# Mutating a helical minibinder against acireductone dioxygenase

The target was an acireductone dioxygenase from Actinomycetes, an enzyme of the methionine salvage pathway. The site comprised its C-terminal region, where charged residues lead into a helix rich in alanine and valine, and a neighboring stretch near the N-terminus. All structures and outcomes here were computed, not measured in an assay.

Target sequence: MTHLTTWPADDPGRVLRDTDRPDEIAAALAPIGVRFDQWTIVDLPSDAGQDAVLTAYREQVDKVIADEGFILVDVVALHPTEAPDWPATATAARAKFLAEHTHADAEVRFFAAGAGVFYLHIGDEVHAVLCEAGDLLSVPAGTTHWFDMGTSPSFTAVRFFHDADGWVGDFTGSDIASRFPDFDVLYAVAVAAR

Starting binder sequence: QKKKKEDKREEKEKIEEMIEILEIRLKVLESVFELLIEKFKKLKPSDDPEKKEIIKKVIEFLKKRMERIAKQIEELKKELKKV

Backbone model:
């Protein structure tokens, strides 16, 4: 189940919006140019490879490619393992996009499994979009944002690009991300709210 | 002497910034904690035991995190006095 929390960018203690209803999430994000949609989930193993994931969502993926003009689609997956280096792997992966940045390309992601939080700093507000399996989020190019997968990452995501280097981040240098609740807090609250 | 004085000033500013960030983070967690405490109080004895246990676990998680941040603030304030 998805969740949207909105705060003033300068006051993370004051909640402006807090909803888990997909229609309210889509309606709240549409005016700021962010599209939110949900697809019917296909049950896949957590170790499903890229081909299996893309085949399972072929129709929906092809429609997004055609409608938006994307040239590259890939699948990224990160799930806990018993490997001794897993804690270091998880920490490194989380750190990669945990600070505020922009992309030259649109940020379009579909979650086939697991969860992650996109924080969108638009105008005077920060919107935390907790995405879970079945969720599609489309964020305009140049939007200031960050992504938090938590201290124990577990997700499979389909990514769409107009450019092969579209995932490269241009970091703002701001410490704004450190001021808001992290994935672990937001996910725990969302689970408890069910 | 002049460089040593500038180094001390930079260290003091970094510690003060860290304290400010942690105090904001703590305030945010306290508001989330209060929300969950109110949800927990509204649970009836007849409510799903699994839901009650989940909320309880989240409250404990938040309490531990807030205690850790409060300890970090205390340690930084001690360091600030030494600078």
């Amino acid at each position: 189940m998805t969740h949207l929390t909105t705060w003033p960018a300068d006051d993370p203690g004051r909640v402006l919006r807090d909803t888990d209803r997909p229609d309210e999430i889509a309606a709240a994000l549409a005016p700021i140019g962010v599209r939110f949609d949900q697809w019917t989930i296909v049950d896949l193993p957590s170790d499903a490879g890229q081909d299996a994931v893309l085949t399972a969502y072929r129709e929906q993926v092809d429609k997004v490619i055609a409608d938006e003009g994307f040239i590259l689609v890939d699948v990224v997956a990160l799930h806990p393992t018993e490997a001794p280096d897993w804690p270091a792997t998880a920490t490194a992966a989380r750190a990669k996009f945990l600070a505020e940045h922009t992309h030259a390309d649109a940020e379009v992601r579909f979650f086939a499994a697991g969860a992650g939080v996109f924080y969108l700093h638009i105008g005077d507000e920060v919107h935390a979009v907790l995405c879970e399996a079945g969720d599609l989020l489309s964020v305009p190019a140049g939007t200031t944002h960050w992504f938090d997968m938590g201290t124990s990452p577990s997700f499979t995501a389909v990514r769409f690009f107009h450019d092969a280097d579209g995932w490269v981040g241009d970091f703002t240098g701001s410490d704004i991300a450190s001021r808001f609740p992290d994935f672990d807090v937001l996910y725990a609250v969302a689970v408890a709210a069910r | 002497q002049k460089k040593k004085k500038e180094d001390k000033r930079e260290e003091k500013e970094k510690i003060e910034e860290m304290i400010e960030i942690l105090e904001i983070r703590l305030k945010v967690l306290e508001s989330v904690f209060e929300l969950l405490i109110e949800k927990f109080k509204k649970l009836k004895p007849s409510d799903d035991p699994e839901k009650k246990e989940i909320i309880k676990k989240v409250i404990e998680f938040l309490k531990k995190r807030m205690e850790r941040i409060a300890k970090q603030i205390e340690e930084l304030k001690k360091e600030l006095k030494k600078v």

The 83-residue binder met the target with two helices. On helix 1, Ile21, Ile24, Arg25, Val28 and Leu29 lay across target Pro12, Ser178, Arg179, Pro181 and Val185. On helix 2, Ile54, Ile55, Val58, Phe61, Leu62 and Arg65 followed the target from Ala192 back to Asp182. Each mutant was built on, and compared with, the best design up to that point, called the template. Mutations always refer to the binder.

## R25S and V58E

Binder Arg25 hydrogen-bonded to the backbone of target Ser178, and Val58 rested against target Ala188 and Ala192. The mutant carrying R25S and V58E scored far below the starting design and could not be placed reliably on the target. A carboxylate facing two alanines was probably costly, although removing the arginine may also have mattered.

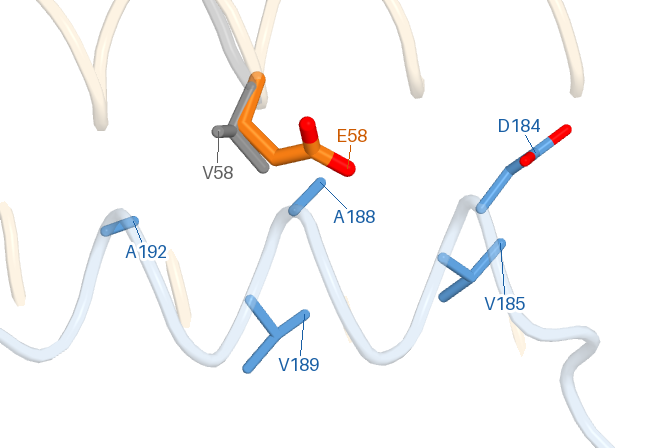
V58E, overlaid on the template pose near target Ala188 and Ala192, with the old side chain gray, the new one orange and target residues blue. In every panel, a dashed line is a polar contact in that particular model; the discussion ignores those that don't recur across predictions.

## R65H

R65H replaced a helix 2 arginine that formed salt bridges with target Asp182 and Asp184 and touched target Val185. This was predicted to be deleterious, and the binding pose became uncertain. Histidine is shorter and mostly uncharged, so it likely could not stand in for arginine at this acidic patch.

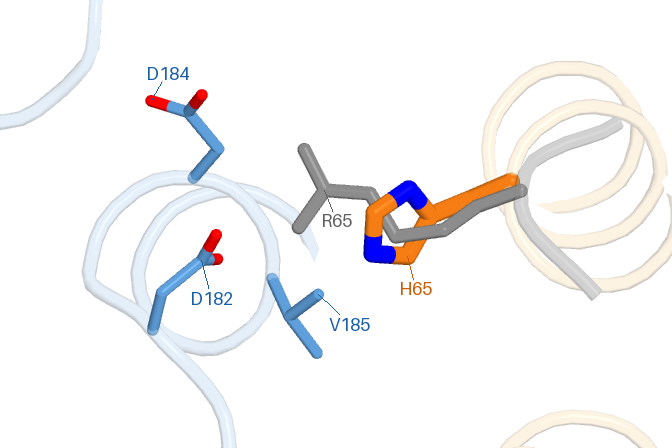
R65H beside target Asp182, Asp184 and Val185.

## E17Q and V32L

On helix 1, Glu17 had no consistent partner, and Val32 only grazed target Val185 and Val189. With E17Q and V32L, predicted affinity was higher, and this mutant became the template.

Neither position changed its contacts appreciably. Elsewhere, binder Phe61 reached target Ala188, while Arg25 lost its bond to target Ser178 and Leu62 left target Val185. These shifts did not clearly explain the gain or assign it to either mutation.

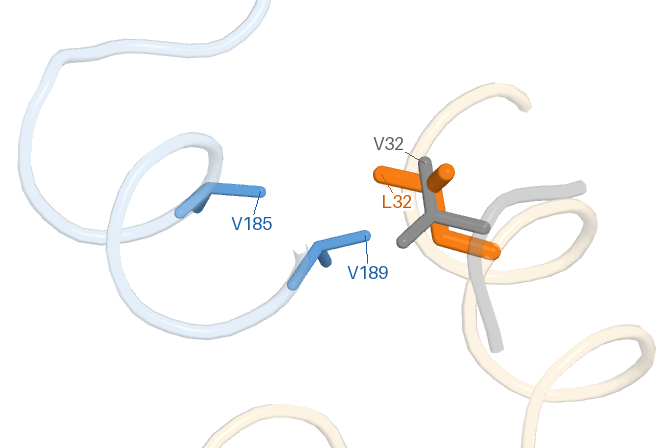
V32L facing target Val185 and Val189.

## I55L

I55L moved the branch point of a helix 2 side chain that lay against target Ala192. The mutant underperformed the template in silico. Leu55 only brushed that alanine, and although binder Lys39 gained a hydrogen bond to the backbone of target Ala193, the shape of isoleucine appeared to fit better.

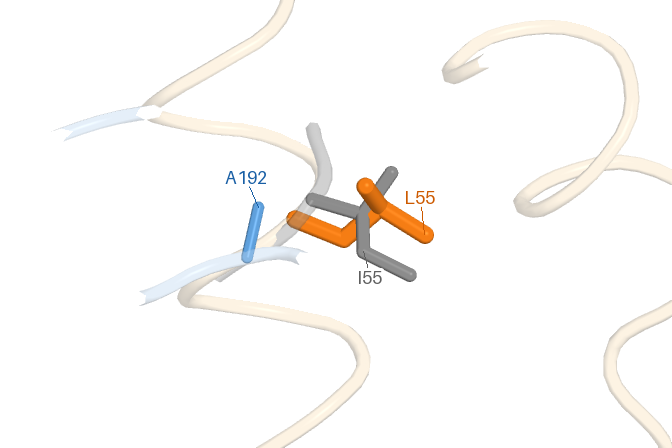
I55L next to target Ala192.

## L35K

Leu35, on helix 1, made no lasting contact with the target. L35K was expected to enhance affinity and was carried forward.

The lysine had no stable partner in this model either. Binder Leu32 settled onto target Val189, and Lys39 traded packing against target Ala193 for a hydrogen bond to the backbone of target Ala192. Binder Val28 lost target Pro181. The benefit may have come from a small shift of the helix or from the added positive charge.

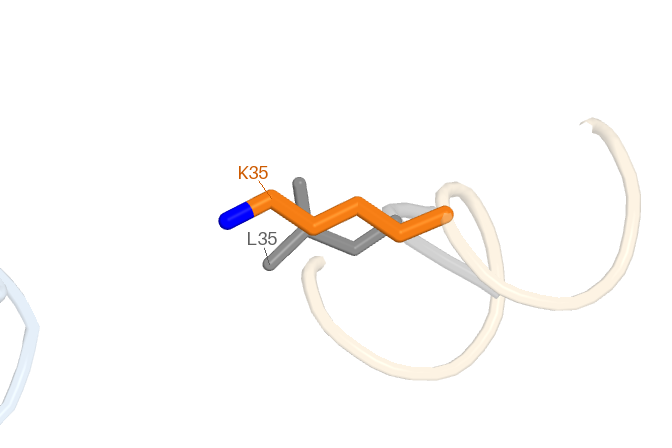
L35K, with no target residue near enough to be drawn.

## I21H and K39V

Binder Ile21 sat against target Ser178 and Arg179, while Lys39 hydrogen-bonded to the backbone of target Ala192 and Ala193. Together, I21H and K39V were expected to reduce affinity sharply. No dependable pose emerged. Valine cannot donate a side-chain hydrogen bond, and histidine may have fitted poorly in place of isoleucine, but the two effects could not be separated.

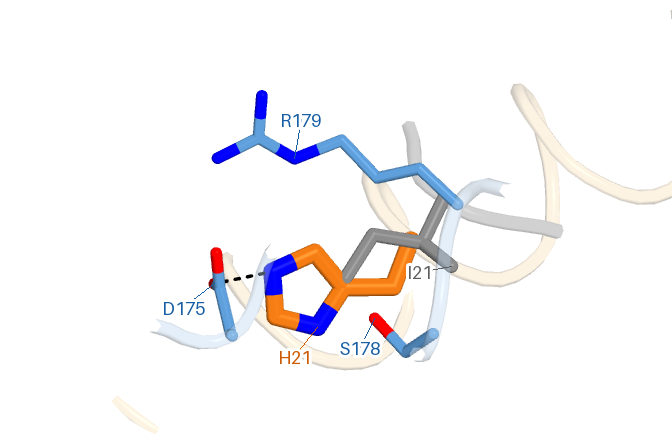
I21H among target Asp175, Ser178 and Arg179.

## I24L and I54N

I24L altered a helix 1 contact with target Pro12, and I54N a helix 2 contact with target Val191. Predicted affinity was much lower. Leu24 still met the proline, whereas Asn54 had no steady partner. Lost nonpolar contact with target Val191 was a plausible cause in this template, though the leucine could have contributed.

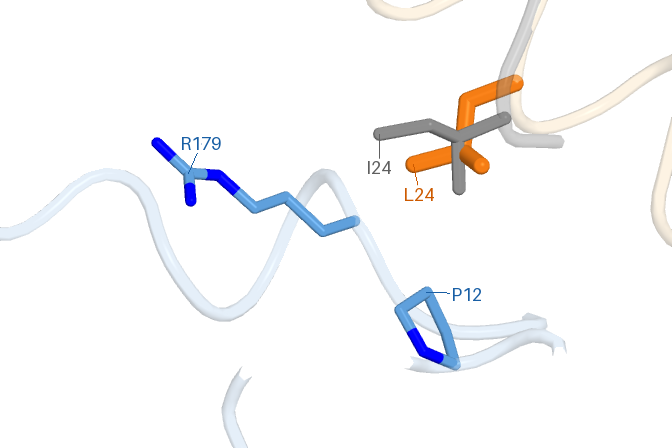
I24L near target Pro12 and Arg179.

## V28S, L32F and I54L

Binder Val28, Leu32 and Ile54 touched target Pro12, Val189 and Val191, respectively. The combination of V28S, L32F and I54L scored below the template.

Ser28 hydrogen-bonded to the backbone of target Pro12, Phe32 spread over target Pro181, Val185, Leu186 and Val189, and Leu54 kept target Val191. However, binder Arg65 lost its salt bridge to target Asp184, and Lys39 its bond to target Ala192. The richer local contacts may have come at the expense of fit elsewhere.

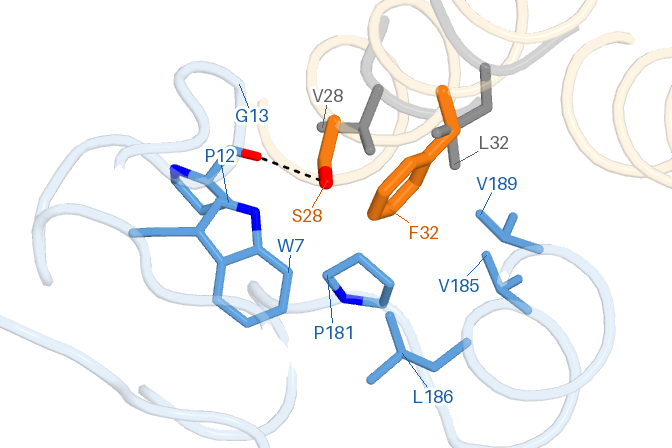
L32F and V28S with target Pro12, Pro181, Val185, Leu186 and Val189.

## L29A, K39I and K51H

Binder Leu29 leaned on target Val185, Lys39 bonded to the backbone of target Ala192 and Ala193, and Lys51 on helix 2 just reached target Arg194. L29A, K39I and K51H were jointly predicted to be strongly deleterious.

Ala29 and Ile39 both fell out of contact. His51 found the backbone of target Ala192, and binder Lys35 paired with target Asp18, but these gains apparently could not offset the losses on helix 1.

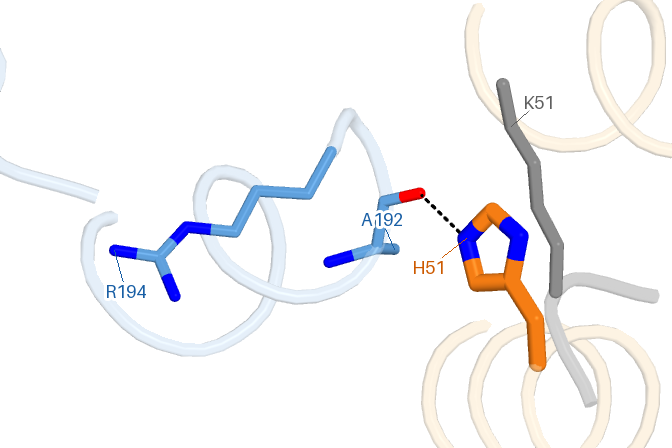
K51H beside target Ala192 and Arg194.

## I21Q, R25T and K39F

I21Q, R25T and K39F all lay on helix 1. Ile21 had covered target Ser178 and Arg179, Arg25 had skimmed target Ser178 and Asp182, and Lys39 had bonded to the target backbone at Ala192 and Ala193. The mutant fell far short of the template in silico, with no trustworthy pose. As with I21H and K39V, losing a nonpolar contact and a hydrogen-bond donor together may have loosened both ends of the contact strip.

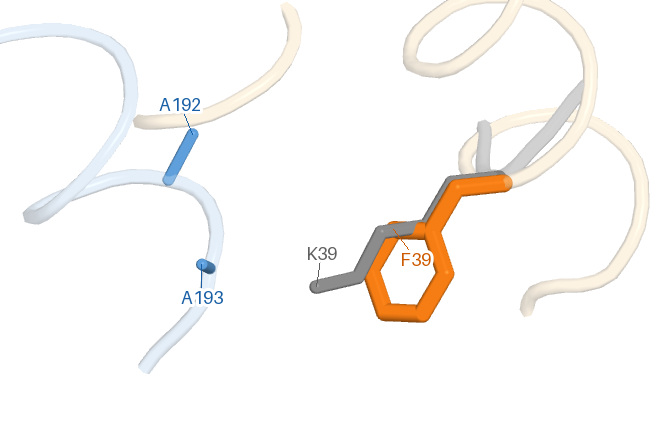
K39F, overlaid on the template pose near target Ala192 and Ala193.

## E20D and K51R

Binder Glu20 lightly touched target Arg179, as Lys51 did target Arg194. E20D and K51R preserved both charges. This mutant scored far below the template. The shorter Asp20 had no consistent contact, and Arg51 hydrogen-bonded to the backbone of target Arg194. Such modest changes did not account for so large a drop.

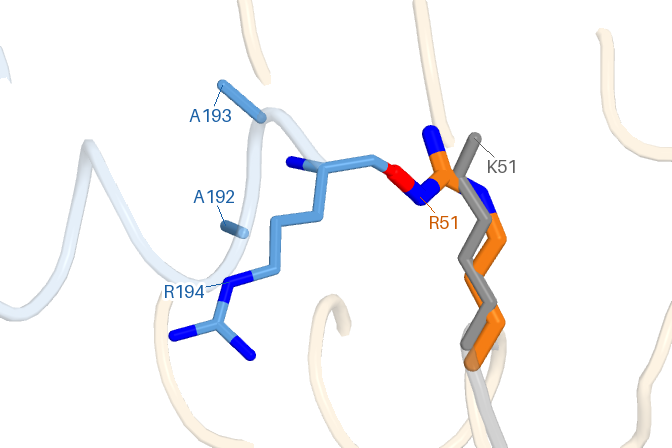
K51R with target Ala192, Ala193 and Arg194.

## Q17L and E20Y

In the current template, binder Gln17 hydrogen-bonded to target Asp175, and Glu20 lay at the edge of target Arg179. Q17L with E20Y was expected to reduce affinity. Leu17 only grazed those two target residues, and Tyr20 found no stable partner. Loss of the glutamine's hydrogen bond was a likely contributor.

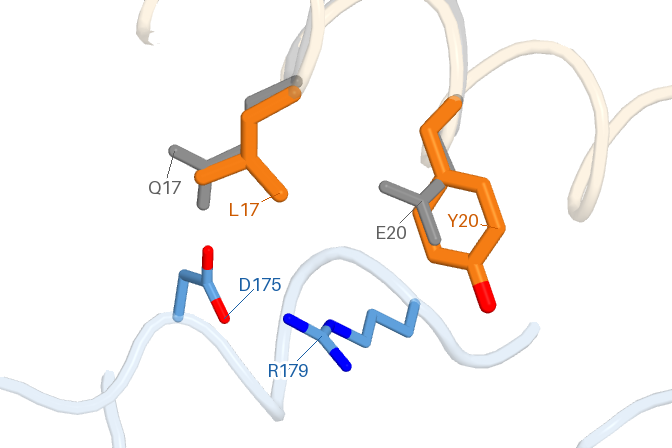
Q17L and E20Y near target Asp175 and Arg179.

## L32M, K39Q and F61L

Binder Leu32 contacted target Val189, Lys39 bonded to the end of the target helix, and Phe61 covered target Asp184, Val185 and Ala188. After L32M, K39Q and F61L, predicted affinity was far lower and the pose was unresolved. Shrinking the aromatic side chain and neutralizing the lysine could each have weakened the modelled interface, but no single mutation could be blamed.

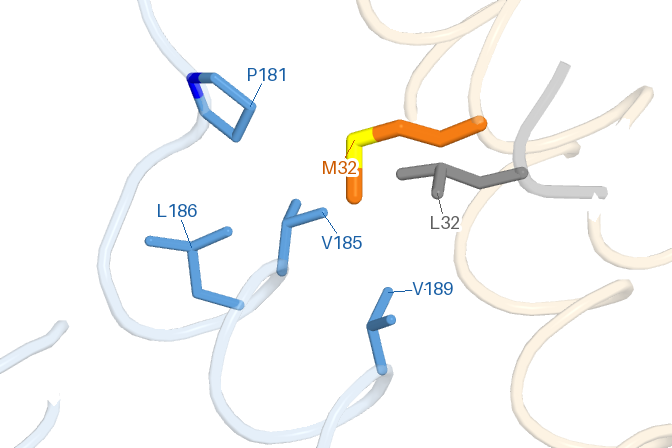
L32M facing target Pro181, Val185, Leu186 and Val189.

## I54F, F61L and R65Y

Along helix 2, Ile54 met target Val191, Phe61 lay over target Asp184, Val185 and Ala188, and Arg65 paired with target Asp182 and Asp184. The I54F, F61L and R65Y mutant underperformed by a wide margin in silico. Its placement was uncertain. Tyrosine cannot replace the arginine's salt bridges, which was consistent with R65H, although altered packing at the other two positions may have added to the loss.

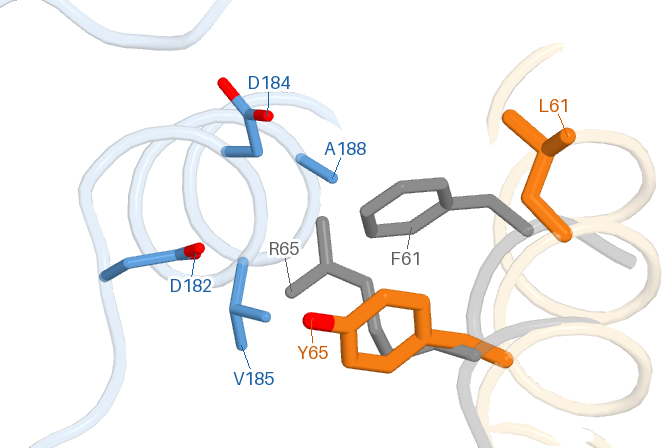
R65Y and F61L, overlaid on the template pose near target Asp182, Asp184, Val185 and Ala188.

## E20G, I24D and V28G

E20G, I24D and V28G fell on successive turns of helix 1, where Glu20 had brushed target Arg179 and both Ile24 and Val28 had rested on target Pro12. The mutant scored far above the template and replaced it.

Asp24 kept the proline contact, lay against target Arg179 and formed a salt bridge with it. The backbone of Gly20 hydrogen-bonded to the same arginine. Gly28 only skimmed the target, while binder Ser31 gained a hydrogen bond to the backbone of target Gly13 and Ile21 reached target Asp175. Binder Lys39 gave up its bond to target Ala192, and Ile54 eased away from target Val191.

Glycine usually destabilizes a helix, but here the missing side chains may have let helix 1 approach more closely while the aspartate engaged the arginine. The credit belonged to the three mutations as a set.

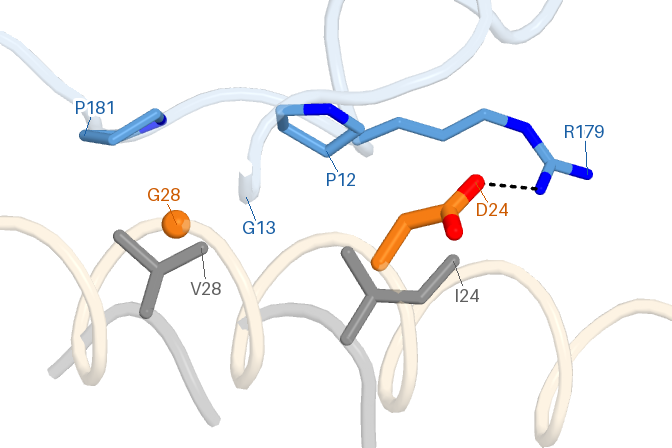
I24D and V28G with target Pro12, Gly13, Arg179 and Pro181.

## Q17S, L32R and F61N

Binder Gln17 bonded to target Asp175, Leu32 lay against target Pro181 and Val189, and Phe61 covered target Asp184, Val185 and Ala188. Combining Q17S, L32R and F61N was predicted to be highly deleterious, and no credible pose remained. Charged and polar groups probably suited the largely nonpolar face of the target helix poorly, and serine may have been too short to reach target Asp175.

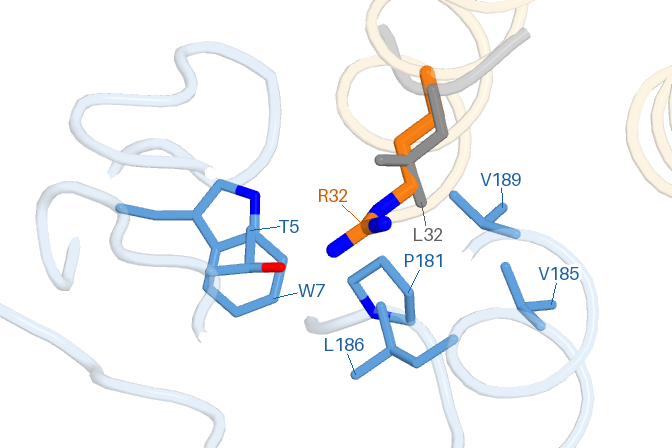
L32R, overlaid on the template pose near target Trp7, Pro181, Val185, Leu186 and Val189.

## I21D, D24N and F61W

Binder Ile21 touched target Asp175, Ser178 and Arg179, Asp24 met target Pro12 and paired with that arginine, and Phe61 lay on the target helix. With I21D, D24N and F61W, predicted affinity was much lower.

Asn24 kept its packing but lost the salt bridge. Asp21 formed one with target Arg179 instead, but sat close to the like charge of target Asp175. The hydrogen bonds from binder Gly20 and Ser31 disappeared, while Trp61 retained the phenylalanine's partners. This suggested that the exact position of the negative charge mattered, though a cost from tryptophan was not excluded.

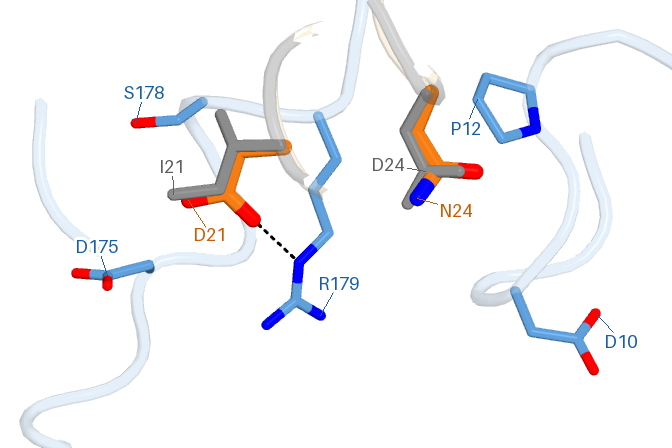
I21D and D24N among target Pro12, Asp175, Ser178 and Arg179.

## I54E and K77Q

On helix 2, Ile54 now only grazed target Val191 and Ala192, and Lys77 had no regular target contact. I54E with K77Q was predicted to be roughly neutral, so the template was kept.

Glu54 stayed marginally in touch with target Val191, and Gln77 had no partner. Binder Lys39 and Lys51 gained hydrogen bonds to the target backbone and Leu36 reached target Val189, while Ser31 lost its bond to target Gly13. Position 54 had apparently become peripheral enough to tolerate a charge.

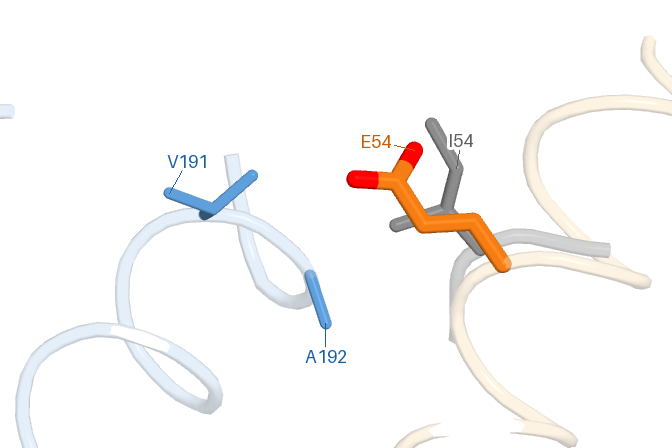
I54E beside target Val191 and Ala192.

## The resulting design

The best design overall was the E20G, I24D and V28G mutant, which also carried E17Q, V32L and L35K. It scored far above the starting design, and its interface was modelled with confidence.

Final binder sequence: QKKKKEDKREEKEKIEQMIGILEDRLKGLESLFEKLIEKFKKLKPSDDPEKKEIIKKVIEFLKKRMERIAKQIEELKKELKKV

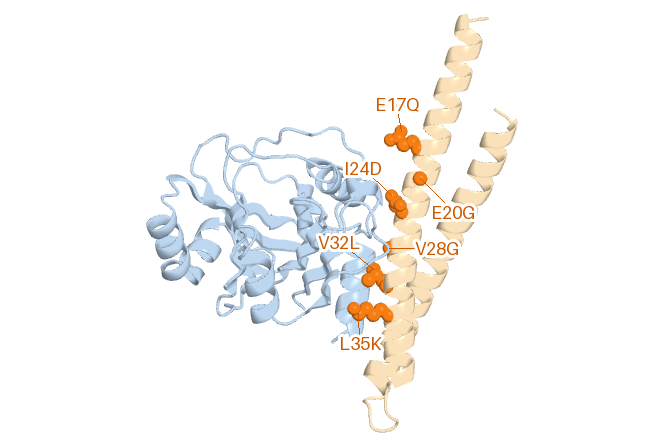
The whole final complex, with the target pale blue, the binder pale orange and side chains that differ from the start shown as orange spheres.

## What this target wants from a binder

The predictions favored a helix 1 organized around target Arg179, with aspartate at binder position 24 for a salt bridge, accompanied by glycines at 20 and 28. Beside these, binder Ile21 supplied packing, while Gln17 and Ser31 hydrogen-bonded to target Asp175 and Gly13. Positive side chains met the target's other acids in the final model: binder Arg25 and Arg65 paired with target Asp182, and Lys35 with target Asp18.

Along target Val185, Ala188, Val189 and Ala192, the favored surface was nonpolar, made of binder Leu29, Leu32, Leu36, Ile55, Val58, Phe61 and Leu62. Single mutations supported isoleucine over leucine at 55, arginine over histidine at 65 and lysine over leucine at 35. The remaining preferences rested on combined mutations or modelled contacts and were less certain.

The predictions argued against charged or polar side chains at binder positions 32, 58 and 61, and against an acid at 21 beside target Asp175. Every mutant that replaced binder Ile21, Lys39 or Phe61 scored far lower, always in company with other mutations. Extra bulk and extra contacts did not by themselves raise predicted affinity, and the largest gain came from a mutant that trimmed side chains and placed a charge opposite its partner.